The target is a plasmid stabilisation system protein from Pasteurellaceae.

Target sequence: MPKSWELSLTARSNVIEILQSVEDYTGHWLSAVSLWEQLQNKLDLIAFMPTIGRRREDGTLETFCRNYRIVYEIHLEKVYIITIIHSRRLYPRPS

Starting binder sequence: EEEEEEEEKIDPEIKKKLPRLADLLSFIKSSAKEIKKNGNFNKEEKKILSPAFKFAKKLHDYLERRVQKSKNKELNKLAKKAKNILDKIKKILQ

This is the structural model for those sequences.
Amino acid sequence: MPKSWELSLTARSNVIEILQSVEDYTGHWLSAVSLWEQLQNKLDLIAFMPTIGRRREDGTLETFCRNYRIVYEIHLEKVYIITIIHSRRLYPRPS
Amino acid sequence: EEEEEEEEKIDPEIKKKLPRLADLLSFIKSSAKEIKKNGNFNKEEKKILSPAFKFAKKLHDYLERRVQKSKNKELNKLAKKAKNILDKIKKILQ
């Protein structure tokens, strides 16, 4: 059965900040909309085929959408998205 | 005589993406609701709402400028949706 995906509160914040930053950088909300669409498609793929990610040392999985690292766990009924962060940034990044 | 509703010309790229913009605004709204639903959110969780508010504000301001230059009903609907999101986030931050 296909699984669904769920964003953690942290991942929801990550996405919003990423989309806001893309709009700030480009001056165009269309770029942010396009990125959100691509992220959703990737999350759907992760939910359908969770083993596409690489295992991290802590047991979580990771994969990429464009320049963004998606870190996730496989739960019984859903894929739980822990964080989404630009791949060139240190993770975790202190405030 | 009945006036036929006339939509101003808008950038075709923008028109094509309007349904996706509505979807993005829905995501921002649902994210703010999910944070509030936690019920015990701390200062860090409240900081999550600031980017959501700023993004919704930028979208609302953009849409309002386009509505003033265009009589497009879809743009007006989206501007109202963004305004609704801003008001909801303000209530959450209180």
């Amino acid at each position: 059965m296909p699984k669904s995906w769920e964003l953690s509160l942290t991942a929801r914040s990550n996405v919003i900040e990423i989309l806001q930053s893309v709009e700030d950088y480009t001056g165009h909300w269309l770029s942010a909309v396009s990125l959100w669409e691509q992220l959703q498609n990737k999350l759907d793929l992760i939910a359908f085929m969770p083993t596409i990610g690489r295992r991290r040392e802590d047991g979580t999985l990771e994969t990429f959408c464009r320049n963004y690292r998606i870190v996730y766990e496989i739960h019984l009924e859903k894929v739980y998205i822990i964080t989404i962060i630009h791949s060139r940034r240190l993770y975790p990044r202190p405030s | 005589e009945e006036e036929e509703e006339e939509e101003e010309k808008i950038d075709p790229e923008i028109k094509k993406k309007l349904p996706r913009l509505a979807d993005l605004l829905s995501f921002i709204k649902s994210s703010a609701k999910e944070i509030k639903k936690n019920g015990n959110f701390n200062k860090e969780e409240k900081k999550i709402l600031s980017p959501a508010f700023k993004f919704a504000k930028k979208l609302h301001d953009y849409l309002e400028r386009r509505v003033q230059k265009s009589k497009n009903k879809e743009l007006n609907k989206l501007a109202k949706k963004a305004k609704n999101i801003l008001d909801k986030i303000k209530k959450i931050l209180q």

All structures and binding effects here are computed, not measured, and may be mistaken.

What happens when the starting binder receives Lys17Gln in helix 1 and Phe55Ala in helix 2?

Prediction: The variant binds more weakly and is dropped. Uncharged Gln17 still touches target Leu30 but loses Trp29 and the salt bridge to Glu37. Small Ala55 touches target Trp29, giving up phenylalanine's packing against Leu19, Gln20, Glu23 and Ala32. Either loss could be responsible.

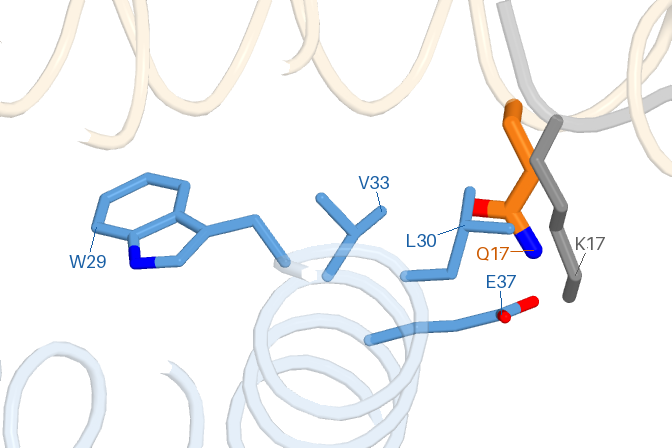
Lys17Gln, old side chain gray and new orange, with target Trp29, Leu30, Val33 and Glu37 in blue. Each close-up shows one of several predicted models, with close polar atoms joined by dashes; some don't hold up in repeat predictions, and the text doesn't count them.

What does Leu21Gly in helix 1 do?

Prediction: It destabilizes the complex, so leucine stays. Leu21 rests against target Trp29 and Val33, which glycine hardly reaches. Removing the side chain probably uncovers this hydrophobic patch and may loosen the helix.

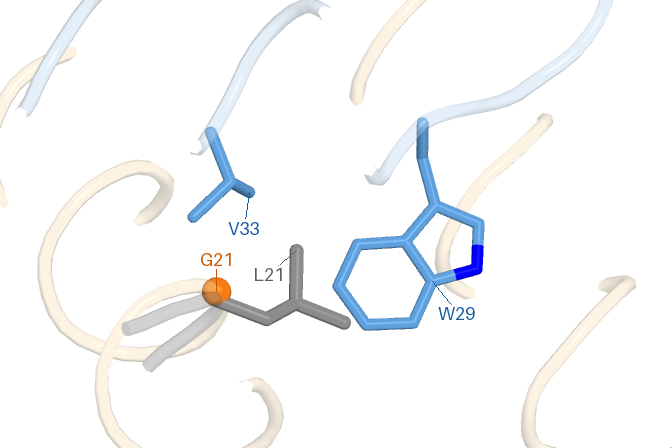
Leu21Gly with target Trp29 and Val33.

How do Arg20Glu and Asp23Pro fare together in helix 1?

Prediction: They make a poorer predicted binder and are discarded. Arg20 forms a salt bridge with target Glu37, whereas Glu20 puts a like charge beside it. Pro23 loses aspartate's hydrogen bond to target Trp36. Repulsion, the lost bond and proline's tendency to distort helices could all contribute.

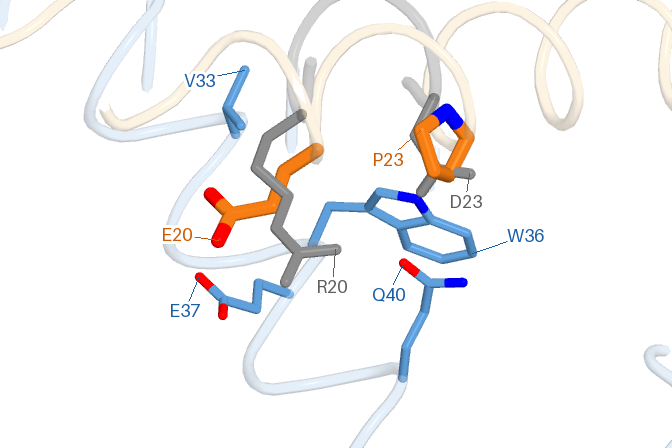
Arg20Glu and Asp23Pro with target Val33, Trp36, Glu37 and Gln40.

What about Lys17Glu with Phe27Ala, both in helix 1?

Prediction: Binding is far weaker, and neither is kept. No reliable bound arrangement emerges, so the new contacts are unknown. The mutations reverse the charge that paired with target Glu37 and remove the ring lying against target Leu7, Val15 and Trp36.

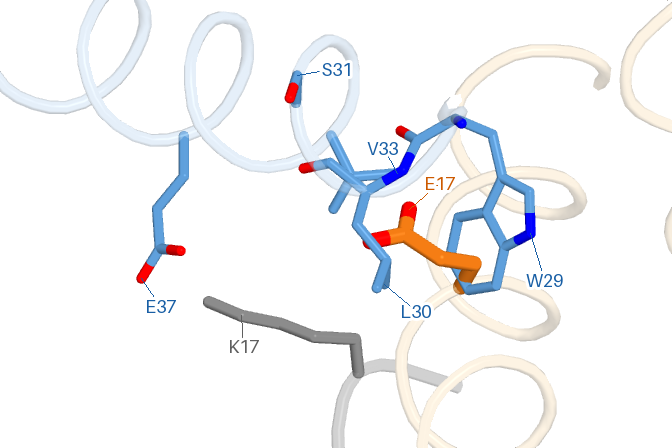
Lys17Glu, overlaid on the earlier design's pose, with target Trp29, Leu30, Val33 and Glu37.

How does helix 1 respond to Leu24Met and Phe27Arg?

Prediction: This variant is expected to be a much weaker binder and is dropped. Its placement on the target is uncertain. Leu24 originally meets target Val33 and Trp36, and methionine preserves its hydrophobic character. A charge in Phe27's nonpolar site seems the likelier problem, though neither mutation is tested alone.

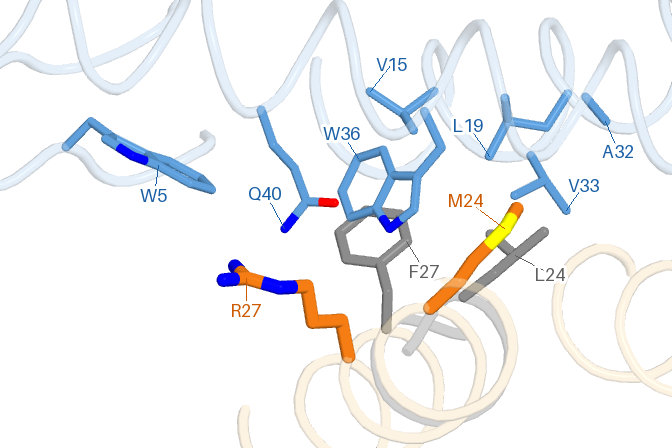
Phe27Arg and Leu24Met with target Val15, Leu19, Val33 and Trp36.

What follows from Ile14Ala and Ser31Glu in helix 1?

Prediction: They greatly destabilize the complex and are set aside. Ala14 still touches target Trp29, as isoleucine does. Glu31 replaces serine's hydrogen bond to target Arg12 with a salt bridge and also meets Ile16. These contacts do not explain the large decline.

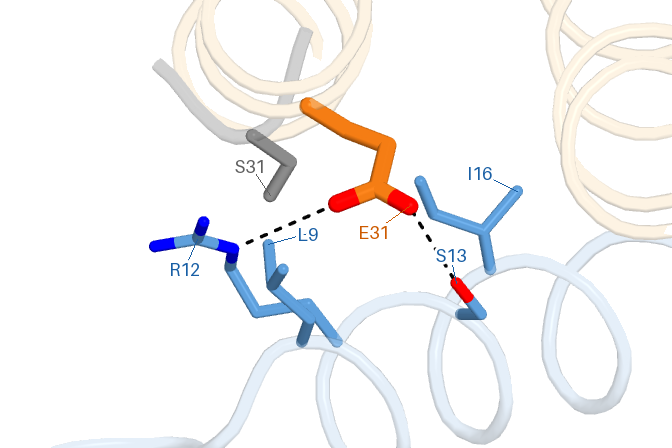
Ser31Glu with target Leu9, Arg12, Ser13 and Ile16.

What is the effect of Leu18Glu and Asp23Asn in helix 1?

Prediction: The variant binds more weakly, so the starting design stands. Neither side chain at binder position 18 contacts the target consistently. Asn23 hydrogen-bonds to target Gln40 instead of Trp36. Binder Ile14 and Lys17 also lose target Trp29, and Lys17 loses its salt bridge, suggesting a wider disturbance.

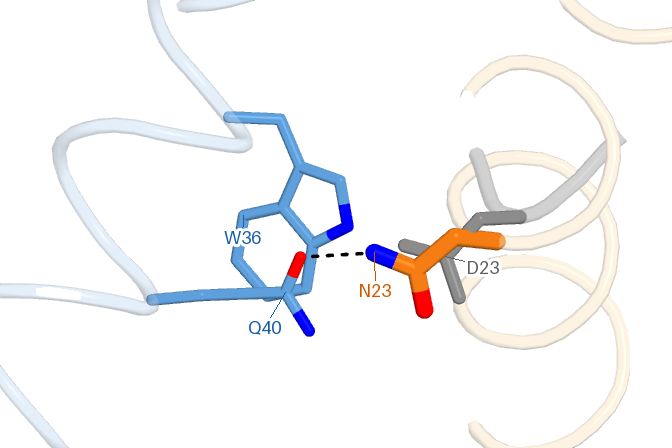
Asp23Asn with target Trp36 and Gln40.

What does Arg20Lys do in helix 1?

Prediction: It stabilizes the complex, giving a new best design so far. Lysine keeps arginine's packing against target Val33 and Glu37. It loses the salt bridge but gains contact with target Trp36 and a hydrogen bond to Gln40. The slimmer side chain may fit this surface better.

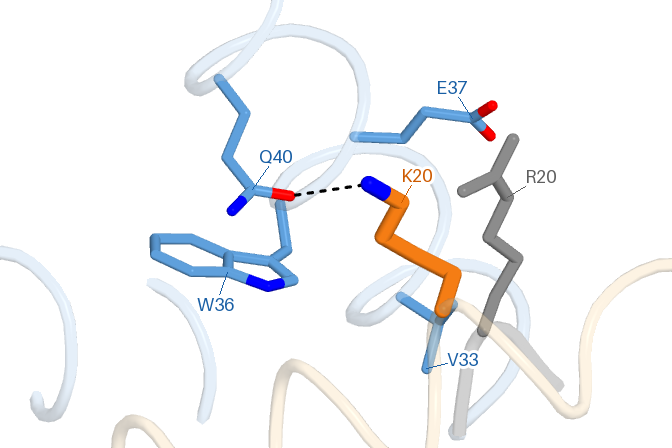
Arg20Lys with target Val33, Trp36, Glu37 and Gln40.

With Lys20 in place, how do Pro51Ser and Tyr62Arg in helix 2 fare?

Prediction: The variant binds more tightly, and both mutations carry forward. Where proline only grazes the target, Ser51 meets Ile16 and hydrogen-bonds to Glu17. Arg62 keeps tyrosine's contact with target Trp29, adding a salt bridge to Glu23 and a hydrogen bond to the Gly27 backbone. Binder Lys47 also pairs with target Glu17. Both mutations plausibly suit this acidic stretch.

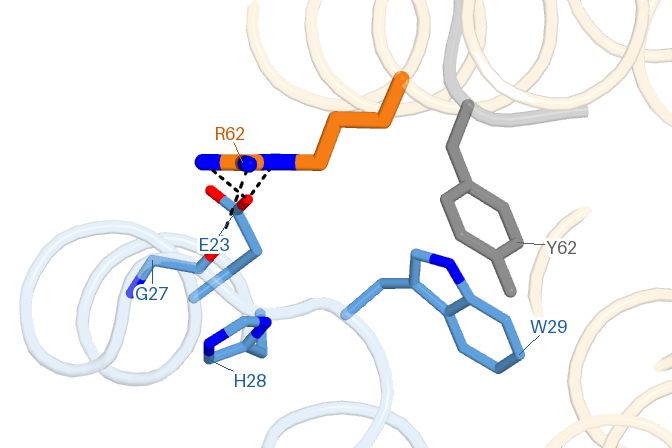
Tyr62Arg with target Glu23, Gly27, His28 and Trp29.

How does Leu24Ile in helix 1 compare with the best design so far?

Prediction: It is a poorer predicted binder, so leucine remains. Isoleucine keeps leucine's contacts with target Leu19 and Trp36 and adds Val33, but neighboring binder Asp23 loses its hydrogen bonds to target Trp36 and Gln40. Branching nearer the backbone may shift the local fit.

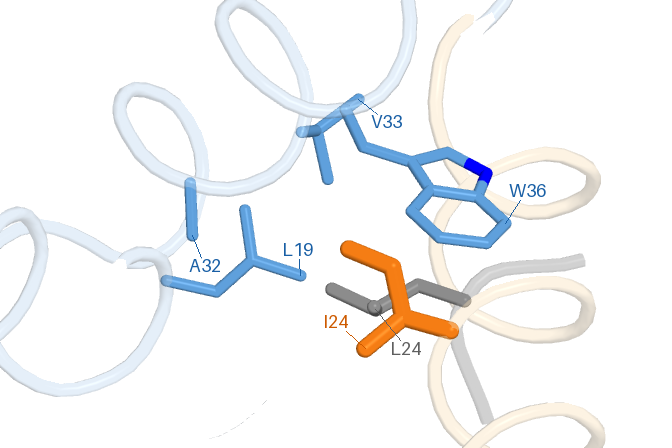
Leu24Ile with target Leu19, Ala32, Val33 and Trp36.

What happens with Leu18Glu in helix 1 and Ser51Ala in helix 2?

Prediction: The complex is strongly destabilized, and both are discarded. Leu18 touches target Trp29 in the best design so far, but glutamate does not. Ala51 loses serine's contact with target Ile16 and its hydrogen bond to Glu17, and binder Lys47's salt bridge disappears too. Either mutation could be to blame.

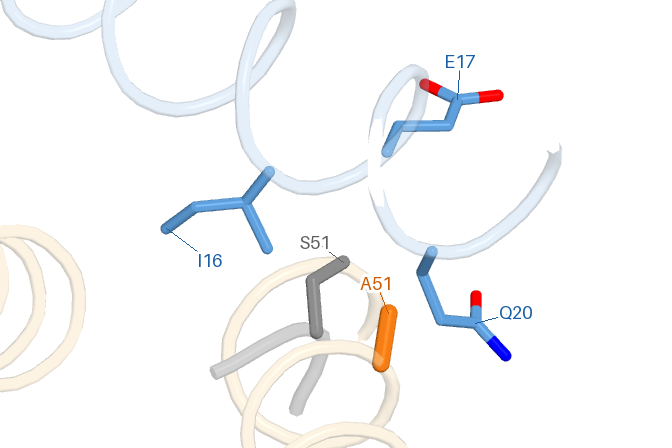
Ser51Ala with target Ile16, Glu17 and Gln20.

What comes of Ser31Thr in helix 1 and Ile48Phe in helix 2?

Prediction: The variant is expected to be a stronger binder and becomes the best design so far. Thr31 preserves serine's hydrogen bond to target Arg12. Phe48 extends isoleucine's contacts with target Leu9 and Ser13 to Arg12 and Ile16, while binder Glu34 gains a salt bridge to Arg12. The larger ring may fill this site better, though its effect is not isolated.

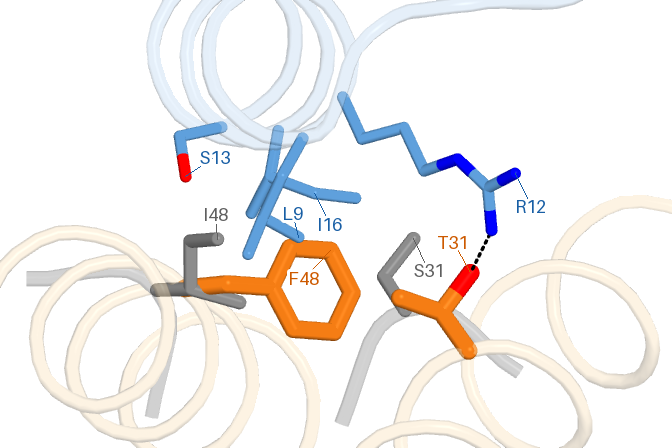
Ile48Phe and Ser31Thr with target Leu9, Arg12, Ser13 and Ile16.

What do Lys16Arg and Ala22Leu do in helix 1?

Prediction: Binding is about the same, and neither is adopted. The original residues make no lasting target contact. Arg16 only brushes target Glu37 and Leu22 stays clear, which probably explains the indifference.

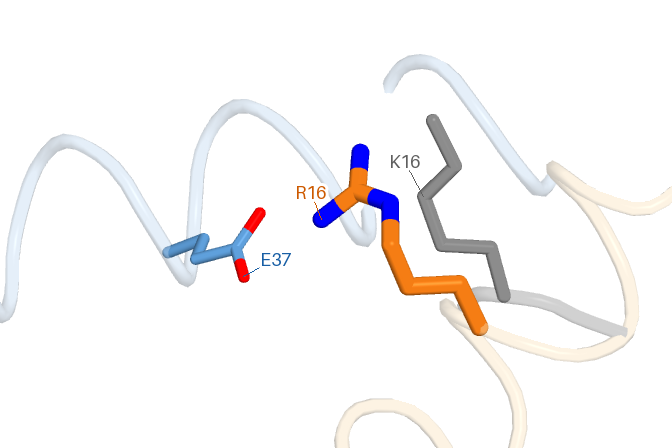
Lys16Arg with target Glu37.

What about His60Tyr in helix 2?

Prediction: The complex is about as stable, so histidine stays. Neither ring consistently reaches the target, and small contact changes elsewhere appear to balance out.

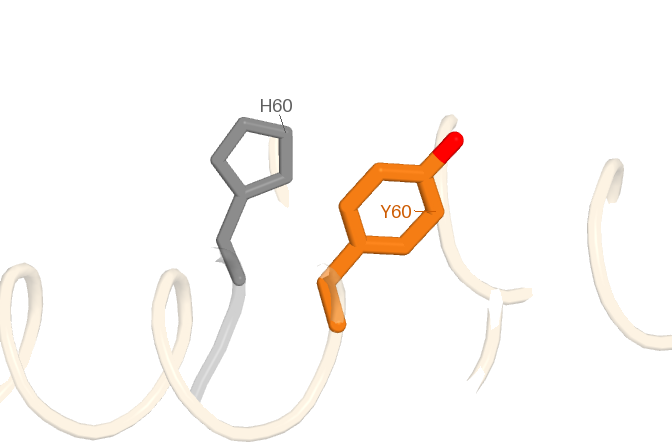
His60Tyr, with no target residue near enough to draw.

How does Arg62Ser in helix 2 fare?

Prediction: It is a comparable predicted binder, and arginine is retained. Serine gives up the salt bridge to target Glu23 and the bond to Gly27, but hydrogen-bonds to Trp29. Arginine thus seems dispensable, hinting that Pro51Ser mattered more in the earlier pair, although serine's new bond may compensate.

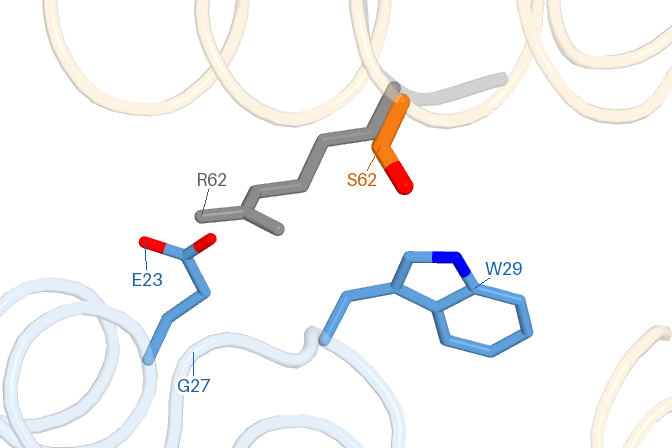
Arg62Ser with target Glu23, Gly27 and Trp29.

What is the effect of Asp23Leu in helix 1?

Prediction: The variant binds more weakly and is dropped. Leucine cannot make aspartate's hydrogen bonds to target Trp36 and Gln40, and binder Lys20 loses its hold on target Val33, Trp36 and Gln40. Together with the proline and asparagine variants, this suggests that aspartate helps organize the site.

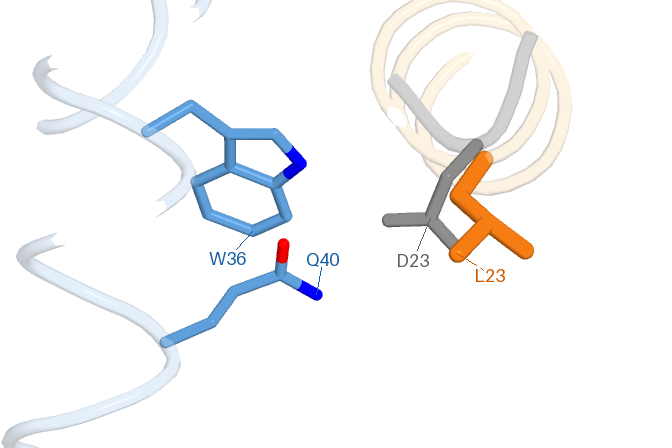
Asp23Leu with target Trp36 and Gln40.

What happens with Asn38Ser in helix 1 and Ser51Lys in helix 2?

Prediction: They destabilize the complex and are not kept. Binder position 38 has no persistent target contact before or after. Lys51 gains a salt bridge to target Glu17 but loses serine's contact with Ile16, while binder Lys47 loses its own bridge to Glu17. The lysines may compete for that partner.

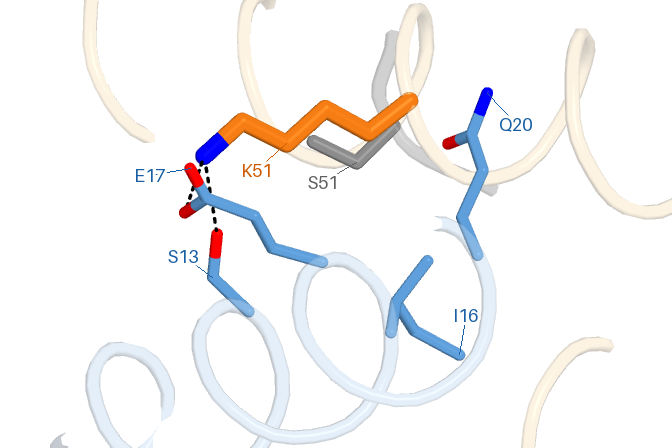
Ser51Lys with target Ser13, Ile16, Glu17 and Gln20.

The best design overall carries Arg20Lys, Ser31Thr, Ile48Phe, Pro51Ser and Tyr62Arg. It is predicted to bind far more tightly than the starting design, with a confidently modelled interface.

Final binder sequence: EEEEEEEEKIDPEIKKKLPKLADLLSFIKSTAKEIKKNGNFNKEEKKFLSSAFKFAKKLHDRLERRVQKSKNKELNKLAKKAKNILDKIKKILQ

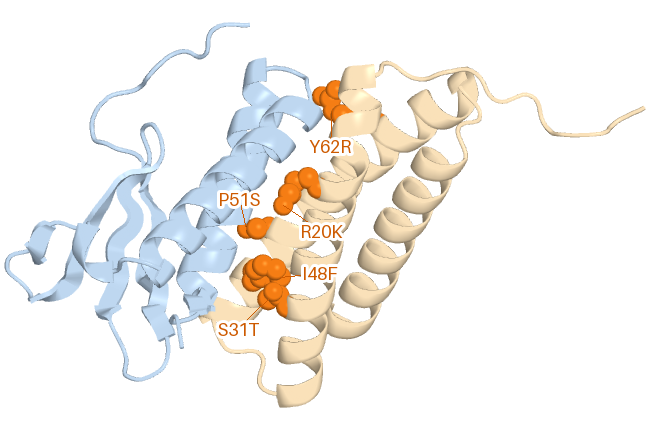
The final complex, with the target pale blue, the binder pale orange and the mutated side chains as orange spheres.

The predictions favor hydrophobic side chains along the target's helical face: binder Leu21 against target Trp29 and Val33, and binder Leu24 against target Leu19 and Trp36. Aromatic rings at binder positions 27, 48 and 55 converge around target Ile16, though the evidence for each comes from paired mutations.

Around this core, the favored polar residues are binder Lys17 for target Glu37, binder Lys20 for target Gln40, and binder Asp23 for target Trp36 and Gln40. Small hydroxyl side chains appear to suit binder position 31, by target Arg12, and position 51, by target Glu17. Binder positions 16, 22, 60 and 62 tolerate the substitutions tried.

The predictions argue against shrinking the hydrophobic core, replacing Leu24 with isoleucine, putting charge at binder positions 18 or 27, placing acids near target Glu37, and giving up Asp23. A new salt bridge alone does not assure tighter predicted binding.